# Nanobody design against acylphosphatase

The target is an acylphosphatase from Pseudomonadota.

Target sequence: MTTHTDTCRRFIVTGRVQGVWYRASTQDQAQSLGLRGQVRNCPDGRVEVIACGAPEALKALEAWLWDGPAEARVRSVDSSPADDPSHPDFVIA

Starting nanobody, numbered sequentially along the chain: QVQLQESGGGLVQAGGSLRLSCAASGSPISDYHTTWYRQAPGKQREWVATMMRRRGDIYASSVEGRFTLSRDNAKNTVYLQMNSLKPEDTAVYYCNLFDGGGKYWGQGTQVTVSS

All structures and binding outcomes here are computed predictions, and none has been measured.

## CDR2 and its neighbouring loops

Q: The first mutant puts leucine in place of the binder's Arg55, threonine in place of Tyr59 and asparagine in place of Gly100. The starting design has no reliable pose, so their contacts are unknown. Does this bring stronger predicted binding?

A: No, predicted binding weakens. The mutant has no reliable pose either, so contacts cannot explain why. The start remains the working design.

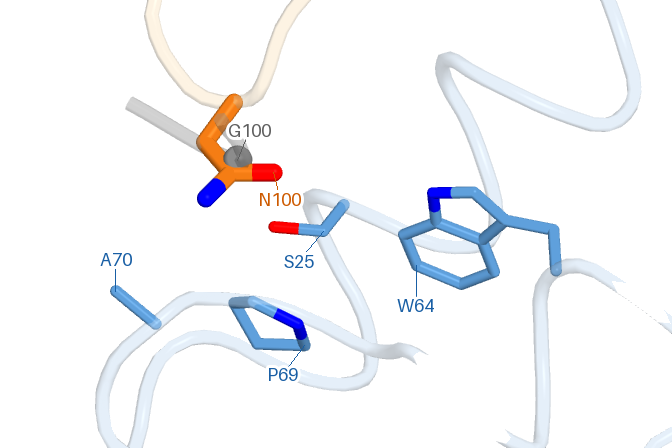
Asparagine in place of Gly100 near target Ser25, Trp64, Pro69 and Ala70, with the old side chain gray, the new one orange and target residues blue. Here and below, any dashes link polar atoms that lie close in one sampled model; the text counts only contacts that most of the models share.

Q: True or false: tyrosines in place of Arg54 and Arg55, two CDR2 residues with no established contacts, would boost predicted affinity.

A: False; predicted affinity goes down, and the pair is dropped. Two positive charges give way to aromatic rings, but the placement is too uncertain to show what that costs.

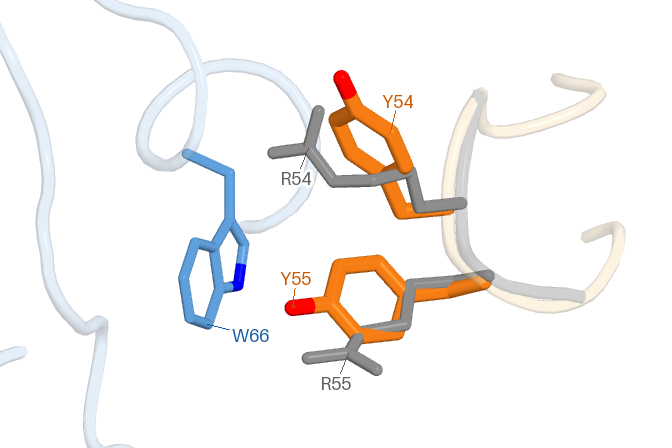
Tyrosines in place of Arg54 and Arg55 near target Trp66, with the old binder overlaid on the new pose.

Q: What's the predicted verdict on isoleucine in place of His33 in CDR1, with glycine in place of Arg55? Neither old residue has a known partner.

A: Unfavorable: weaker predicted binding, so neither is kept. With no dependable pose, the effects of the two changes cannot be separated.

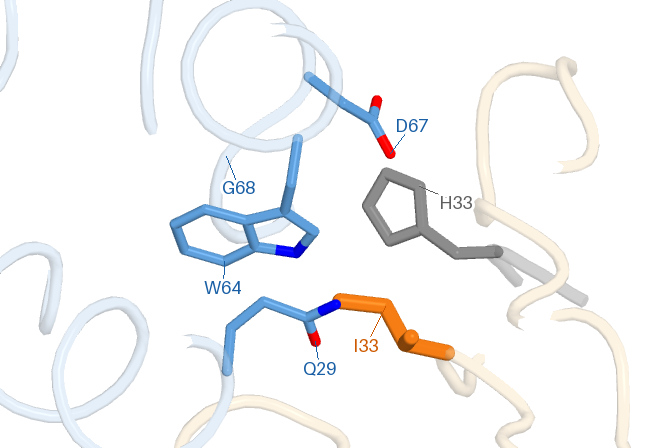
Isoleucine in place of His33, with target Gln29, Trp64, Asp67 and Gly68.

Q: How would leucine in place of Met52, a CDR2 residue whose contacts are also uncertain, alter modelled engagement with the target?

A: It weakens modelled engagement, and methionine stays. Both side chains are hydrophobic, and the unsettled pose offers no explanation.

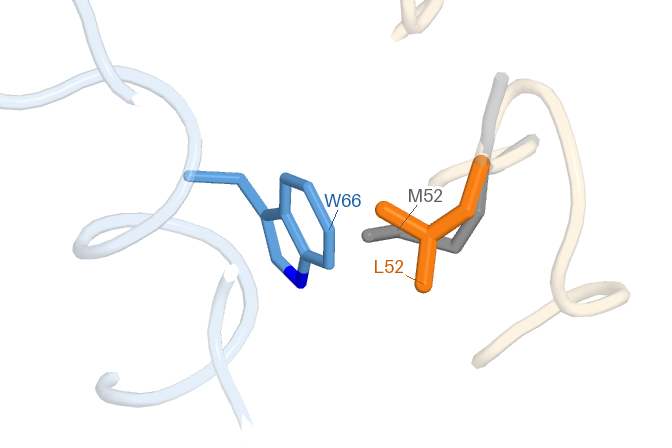
Leucine in place of Met52 near target Trp66, with the old binder overlaid on the new pose.

Q: Is isoleucine in place of His33, with serine in place of Tyr59, predicted to be harmful or helpful? Neither old residue can be placed against the target with confidence.

A: Helpful, apparently, and this becomes the working design. A credible pose emerges: Ile33 rests against the target's helical Trp64 and Asp67, while the backbone of Ser59 hydrogen-bonds to target Lys59. A branched hydrophobic side chain plausibly suits the tryptophan ring, though neither change is tested alone.

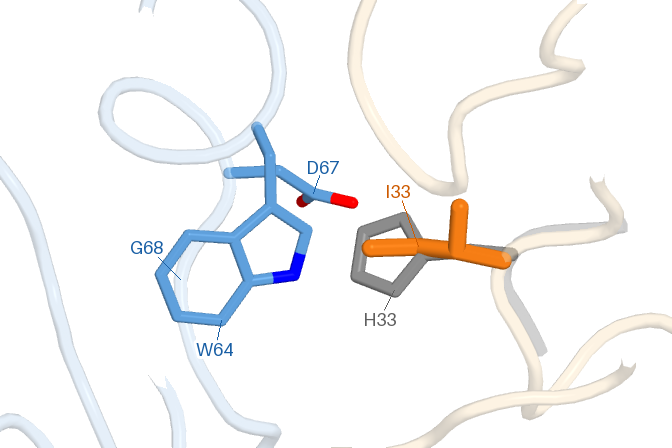
Isoleucine in place of His33, with target Trp64, Asp67 and Gly68.

## CDR3 and the CDR2 arginines

Q: In CDR3, Asp99 only grazes the target's loop residues Pro69 and Ala70. Is tyrosine in its place tolerated without loss of predicted affinity?

A: Yes, and predicted affinity even improves, so Tyr99 is kept. It packs against target Ala70, and a ring probably suits this nonpolar spot better than a carboxylate. Elsewhere, the backbone of binder Arg54 gains a hydrogen bond to target Asp67, while binder Phe98 leaves target Gln29.

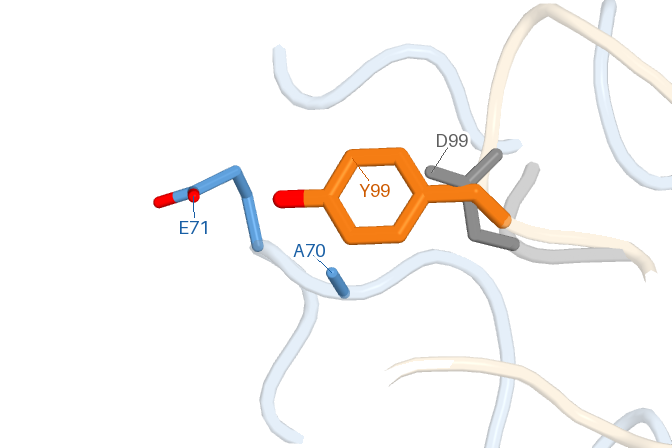
Tyrosine in place of Asp99, with target Ala70 and Glu71.

Q: Binder Arg55 now lies against target Trp66 and hydrogen-bonds to its backbone. Does glycine in place of Arg55 bring stronger predicted binding?

A: No, predicted binding weakens sharply, and the mutant loses any reliable pose. Glycine has no side chain to supply either contact and also loosens the loop. This single change suggests that Arg55 is an anchor, and the arginine stays.

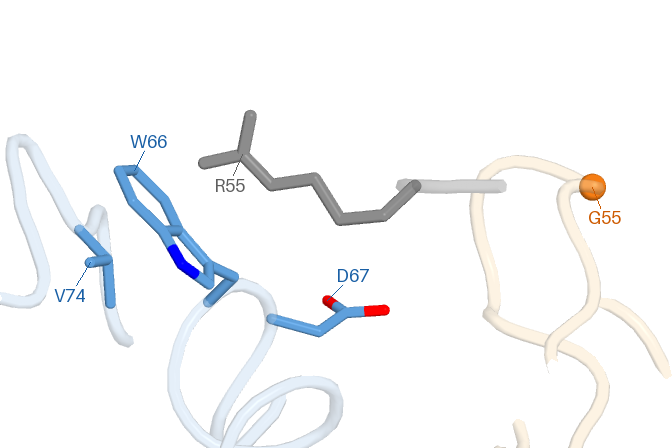
Glycine in place of Arg55, overlaid on the earlier pose, with target Trp66, Asp67 and Val74.

Q: Binder Arg54 packs, hydrogen-bonds and forms a salt bridge with target Asp67. It also bonds to the backbone of target Pro69 and Ala72, and sits near the like-charged target Arg73. Binder Arg55 holds target Trp66. True or false: threonine in place of Arg54, with glutamine in place of Arg55, would boost predicted affinity.

A: False; predicted affinity falls steeply, no dependable pose survives, and both changes are discarded. These shorter, neutral side chains can hydrogen-bond, but probably lack the reach and charge that suit the area around target Asp67.

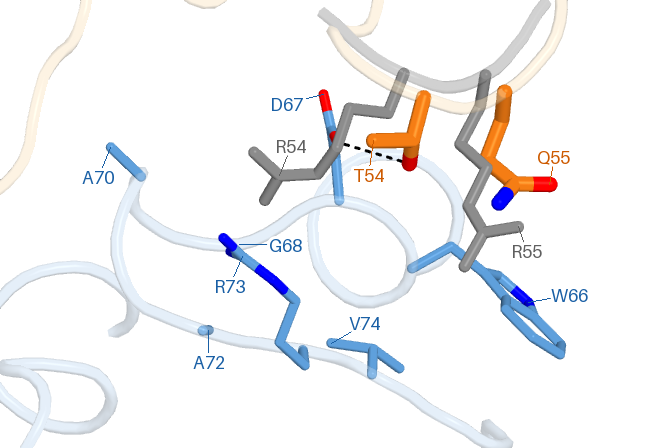
Threonine in place of Arg54 and glutamine in place of Arg55, with target Trp66, Asp67, Gly68, Ala70, Ala72, Arg73 and Val74.

Q: What's the predicted verdict on asparagine in place of Lys103, a CDR3 residue that just brushes target Ser32?

A: Favorable: stronger predicted binding, and Asn103 joins the working design. It hydrogen-bonds to Asp28 on a target helix. The short amide seems well placed for a partner that the longer lysine misses despite its complementary charge.

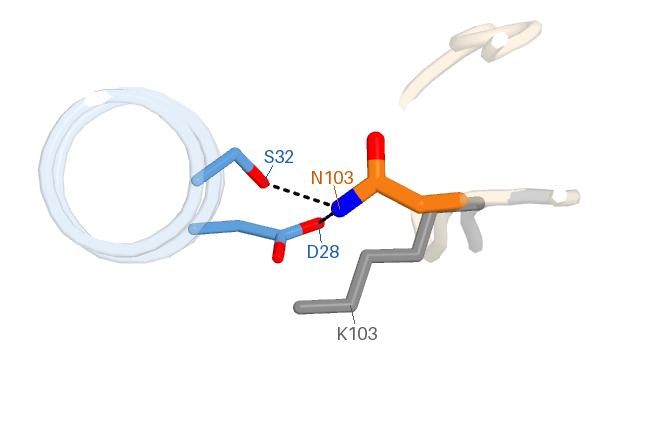
Asparagine in place of Lys103, with target Asp28 and Ser32.

Q: The backbone of binder Gly100 hydrogen-bonds to target Ser25, and binder Asn103 bonds to target Asp28. How would proline in place of Gly100, with glutamine in place of Asn103, alter modelled engagement?

A: It greatly weakens modelled engagement, and neither change is kept. Pro100 only skims target Ser25, Asp28 and Pro69, and Gln103 bonds to target Ser32 instead. Binder Phe98 regains target Gln29, but Tyr99 loses its packing and backbone bond with target Ala70, and Ile33 leaves target Asp67. Proline is rigid and has no backbone NH, so it may distort CDR3, although glutamine could share the blame.

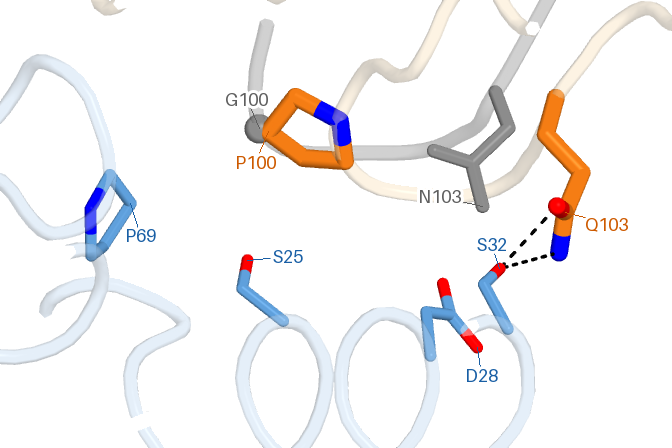
Proline in place of Gly100 and glutamine in place of Asn103, with target Ser25, Asp28, Ser32 and Pro69.

## CDR2 along the target helix, and the tip of CDR3

Q: Binder Met52 lies against target Ala63, Trp64 and Asp67, and Ser59 bonds through its backbone to target Lys59. Is leucine in place of Met52, with tyrosine in place of Ser59, predicted to be harmful or helpful?

A: Helpful, apparently, and both are carried forward. Leu52 keeps target Ala63 and Asp67 but not Trp64, and the restored Tyr59 makes the same backbone bond. Binder Arg54 loses target Ala72, and binder Ile58 loses target Lys59, so the contacts do not explain the gain. Leucine alone fares worse in the starting design, so either context or the tyrosine matters.

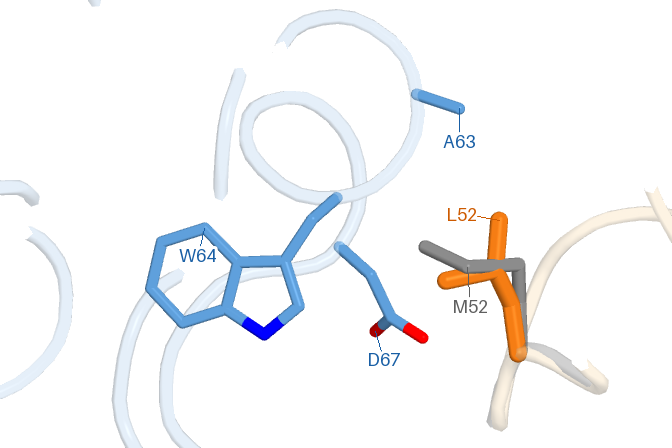
Leucine in place of Met52, with target Ala63, Trp64 and Asp67.

Q: Binder Arg54 still packs, hydrogen-bonds and pairs its charge with target Asp67, close to target Arg73. Is alanine in its place tolerated without loss of predicted affinity?

A: No, predicted affinity is lost, so Arg54 stays. Ala54 hardly reaches target Asp67, and new packing there by binder Arg53 does not compensate. In this design, the arginine's attraction to the aspartate seems to outweigh any repulsion from target Arg73.

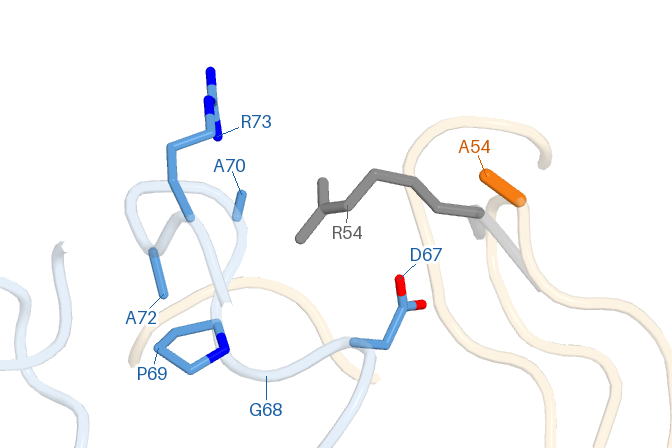
Alanine in place of Arg54, with target Asp67, Gly68, Pro69, Ala70, Ala72 and Arg73.

Q: Neither Gly56 in CDR2 nor Gly101 in CDR3 has a lasting target contact. Does alanine in place of Gly56, with valine in place of Gly101, bring stronger predicted binding?

A: No; predicted binding roughly matches the working design, which stays as it is. Ala56 finds no partner, Val101 packs against the target's loop residue Trp21, and binder Ile58 regains target Lys59. The added packing may be worth little, or the alanine may offset it.

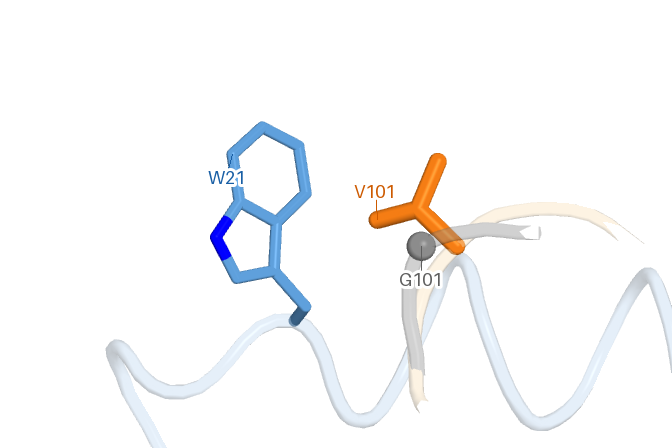
Valine in place of Gly101, with target Trp21.

Q: Binder Leu52 rests on target Ala63 and Asp67, and binder Arg55 on target Trp66. True or false: arginine in place of Leu52, with methionine in place of Arg55, would boost predicted affinity.

A: False; predicted affinity drops a long way, and the mutant is set aside. Arg52 packs on target Ala63 and bonds to its backbone, while Met55 still covers target Trp66. Binder Arg53 now packs on target Asp67 but loses its salt bridge there, along with its contact with target Ala70. Shifting a positive charge from position 55 to 52 may upset the arrangement around the aspartate.

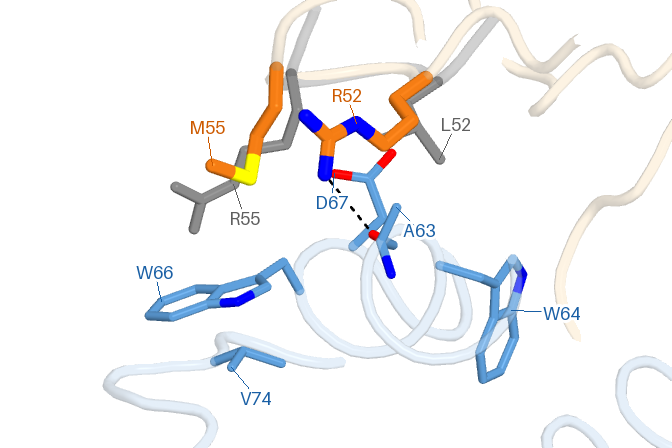
Arginine in place of Leu52 and methionine in place of Arg55, with target Ala63, Trp64, Trp66, Asp67 and Val74.

## Across the three loops

Q: What's the predicted verdict on isoleucine in place of Pro28 and serine in place of Ile29, both in CDR1, with valine in place of Gly101? None of the old residues touches the target steadily.

A: Favorable: stronger predicted binding, and all three are kept. Val101 again meets target Trp21, while the new CDR1 residues make no steady contact. Binder Arg55 gains a salt bridge to target Asp67, Arg53 trades packing on target Ala70 for Asp67, and Phe98 reaches target Pro69. Binder Arg54 loses its hydrogen bonds to that aspartate. Since valine brings no clear gain alongside Ala56, the CDR1 changes may help indirectly through loop shape, but no change is isolated.

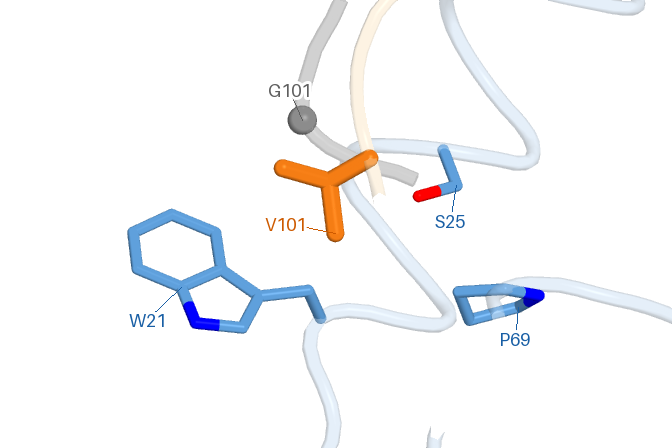
Valine in place of Gly101, with target Trp21, Ser25 and Pro69.

Q: Binder Arg53 and Arg55 both form salt bridges with target Asp67, and bond to the backbone of target Gly68 and Trp66, respectively. Binder Ile58 lies against target Lys59 and Ala63. How would phenylalanine in place of Arg53, methionine in place of Arg55 and tryptophan in place of Ile58 alter modelled engagement?

A: It weakens modelled engagement severely, leaving no trustworthy pose, and all three are dropped. Losing both salt bridges is a likely cause, though the bulky tryptophan may also crowd the helix.

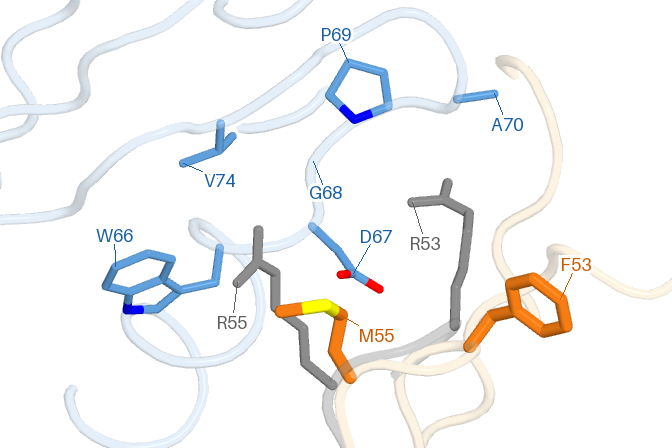
Phenylalanine in place of Arg53 and methionine in place of Arg55, overlaid on the earlier pose, with target Trp66, Asp67, Gly68, Pro69, Ala70 and Val74.

Q: Binder Arg53 holds target Asp67 and Gly68, Tyr59 bonds through its backbone to target Lys59, and Asn103 now only brushes target Asp28 and Gln29. Is alanine in place of Arg53, with tryptophan in place of Tyr59 and arginine in place of Asn103, predicted to be harmful or helpful?

A: Very harmful, apparently, so the working design stands. Ala53 and Trp59 make only their backbone bonds, binder Arg55 loses its salt bridge, and Trp105 leaves target Ser32. Arg103 forms a salt bridge with target Asp28 and contacts target Gln29 and Ser32. Binder Tyr37 and Arg54 also gain hydrogen bonds. These additions probably cannot replace the charge pairing at target Asp67.

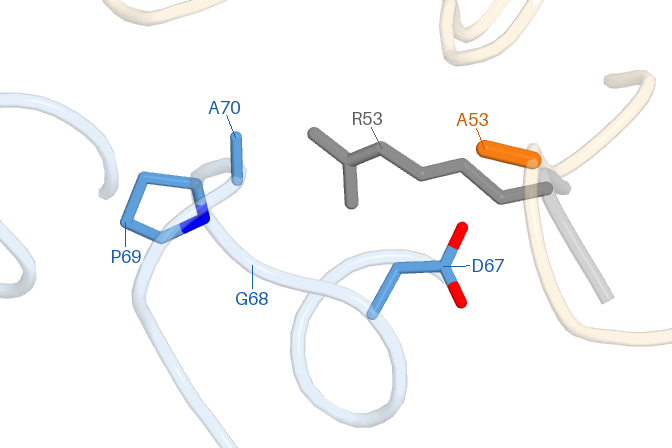
Alanine in place of Arg53, with target Asp67, Gly68, Pro69 and Ala70.

Q: Binder Phe98 nestles against target Ser25, Trp64 and Pro69, and Val101 against target Trp21. Are lysines in place of both tolerated without loss of predicted affinity?

A: No, predicted affinity is lost, and neither is kept. Lys101 still lies on target Trp21, but Lys98 turns to target Asp28, Gln29 and Ser32, forming a salt bridge with the aspartate. Binder Leu52 and Arg53 gain packing, while Ile33's contact and Arg55's salt bridge with target Asp67 disappear. The new charge pair seems a poor trade for a ring in a largely nonpolar niche.

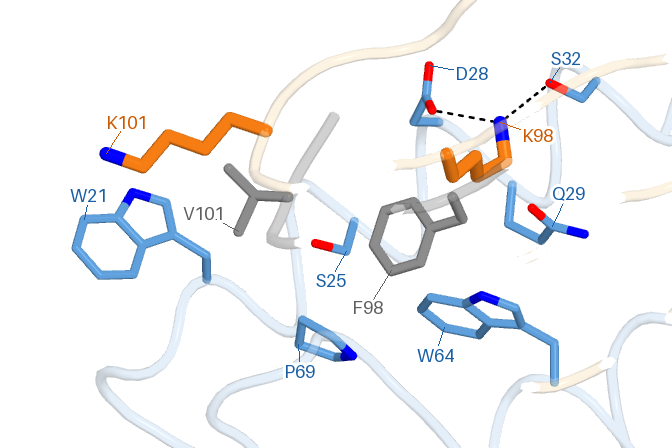
Lysines in place of Phe98 and Val101, with target Trp21, Ser25, Asp28, Gln29, Ser32, Trp64 and Pro69.

## What this target wants

The best design carries Ile28, Ser29, Ile33, Leu52, Tyr99, Val101 and Asn103. It has a confidently modelled interface and is predicted to bind far better than the start.

Final sequence: QVQLQESGGGLVQAGGSLRLSCAASGSISSDYITTWYRQAPGKQREWVATMLRRRGDIYASSVEGRFTLSRDNAKNTVYLQMNSLKPEDTAVYYCNLFYGVGNYWGQGTQVTVSS

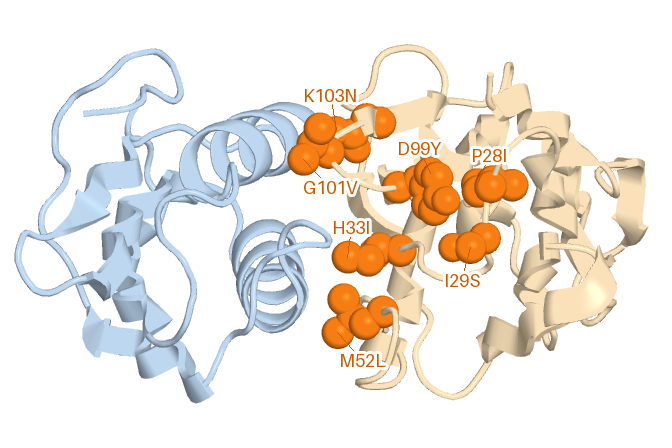
The whole final complex, with the target pale blue, the binder pale orange and side chains that differ from the start as orange spheres.

The predictions favor arginines at binder positions 53 and 55, which pair with target Asp67 and bond to the neighbouring backbone. Arg54 is also favored when tested, although in the final model it merely sits near target Arg73.

Around these charges, the models favor hydrophobic side chains: Ile33 on target Trp64, Leu52 and Ile58 on target Ala63, Phe98 between target Trp64 and Pro69, and, less certainly, Val101 on target Trp21. Tyr99 and Asn103 each improve predicted binding, though their early contacts fade. Gly100 ends up bonding backbone to backbone with target Ala70.

The binder's framework, never varied here, completes the interface. Tyr37, Arg45 and Trp105 meet target Ser32, Trp47 covers target Leu33, Glu56, Lys59 and Ala60, and Ser61 bonds to target Glu56.

The predictions argue against removing the CDR2 arginines and, from combined changes only, against arginine at binder position 52, proline at 100 and lysine at 98. They give no support to gaining a salt bridge with target Asp28 at the expense of those with Asp67.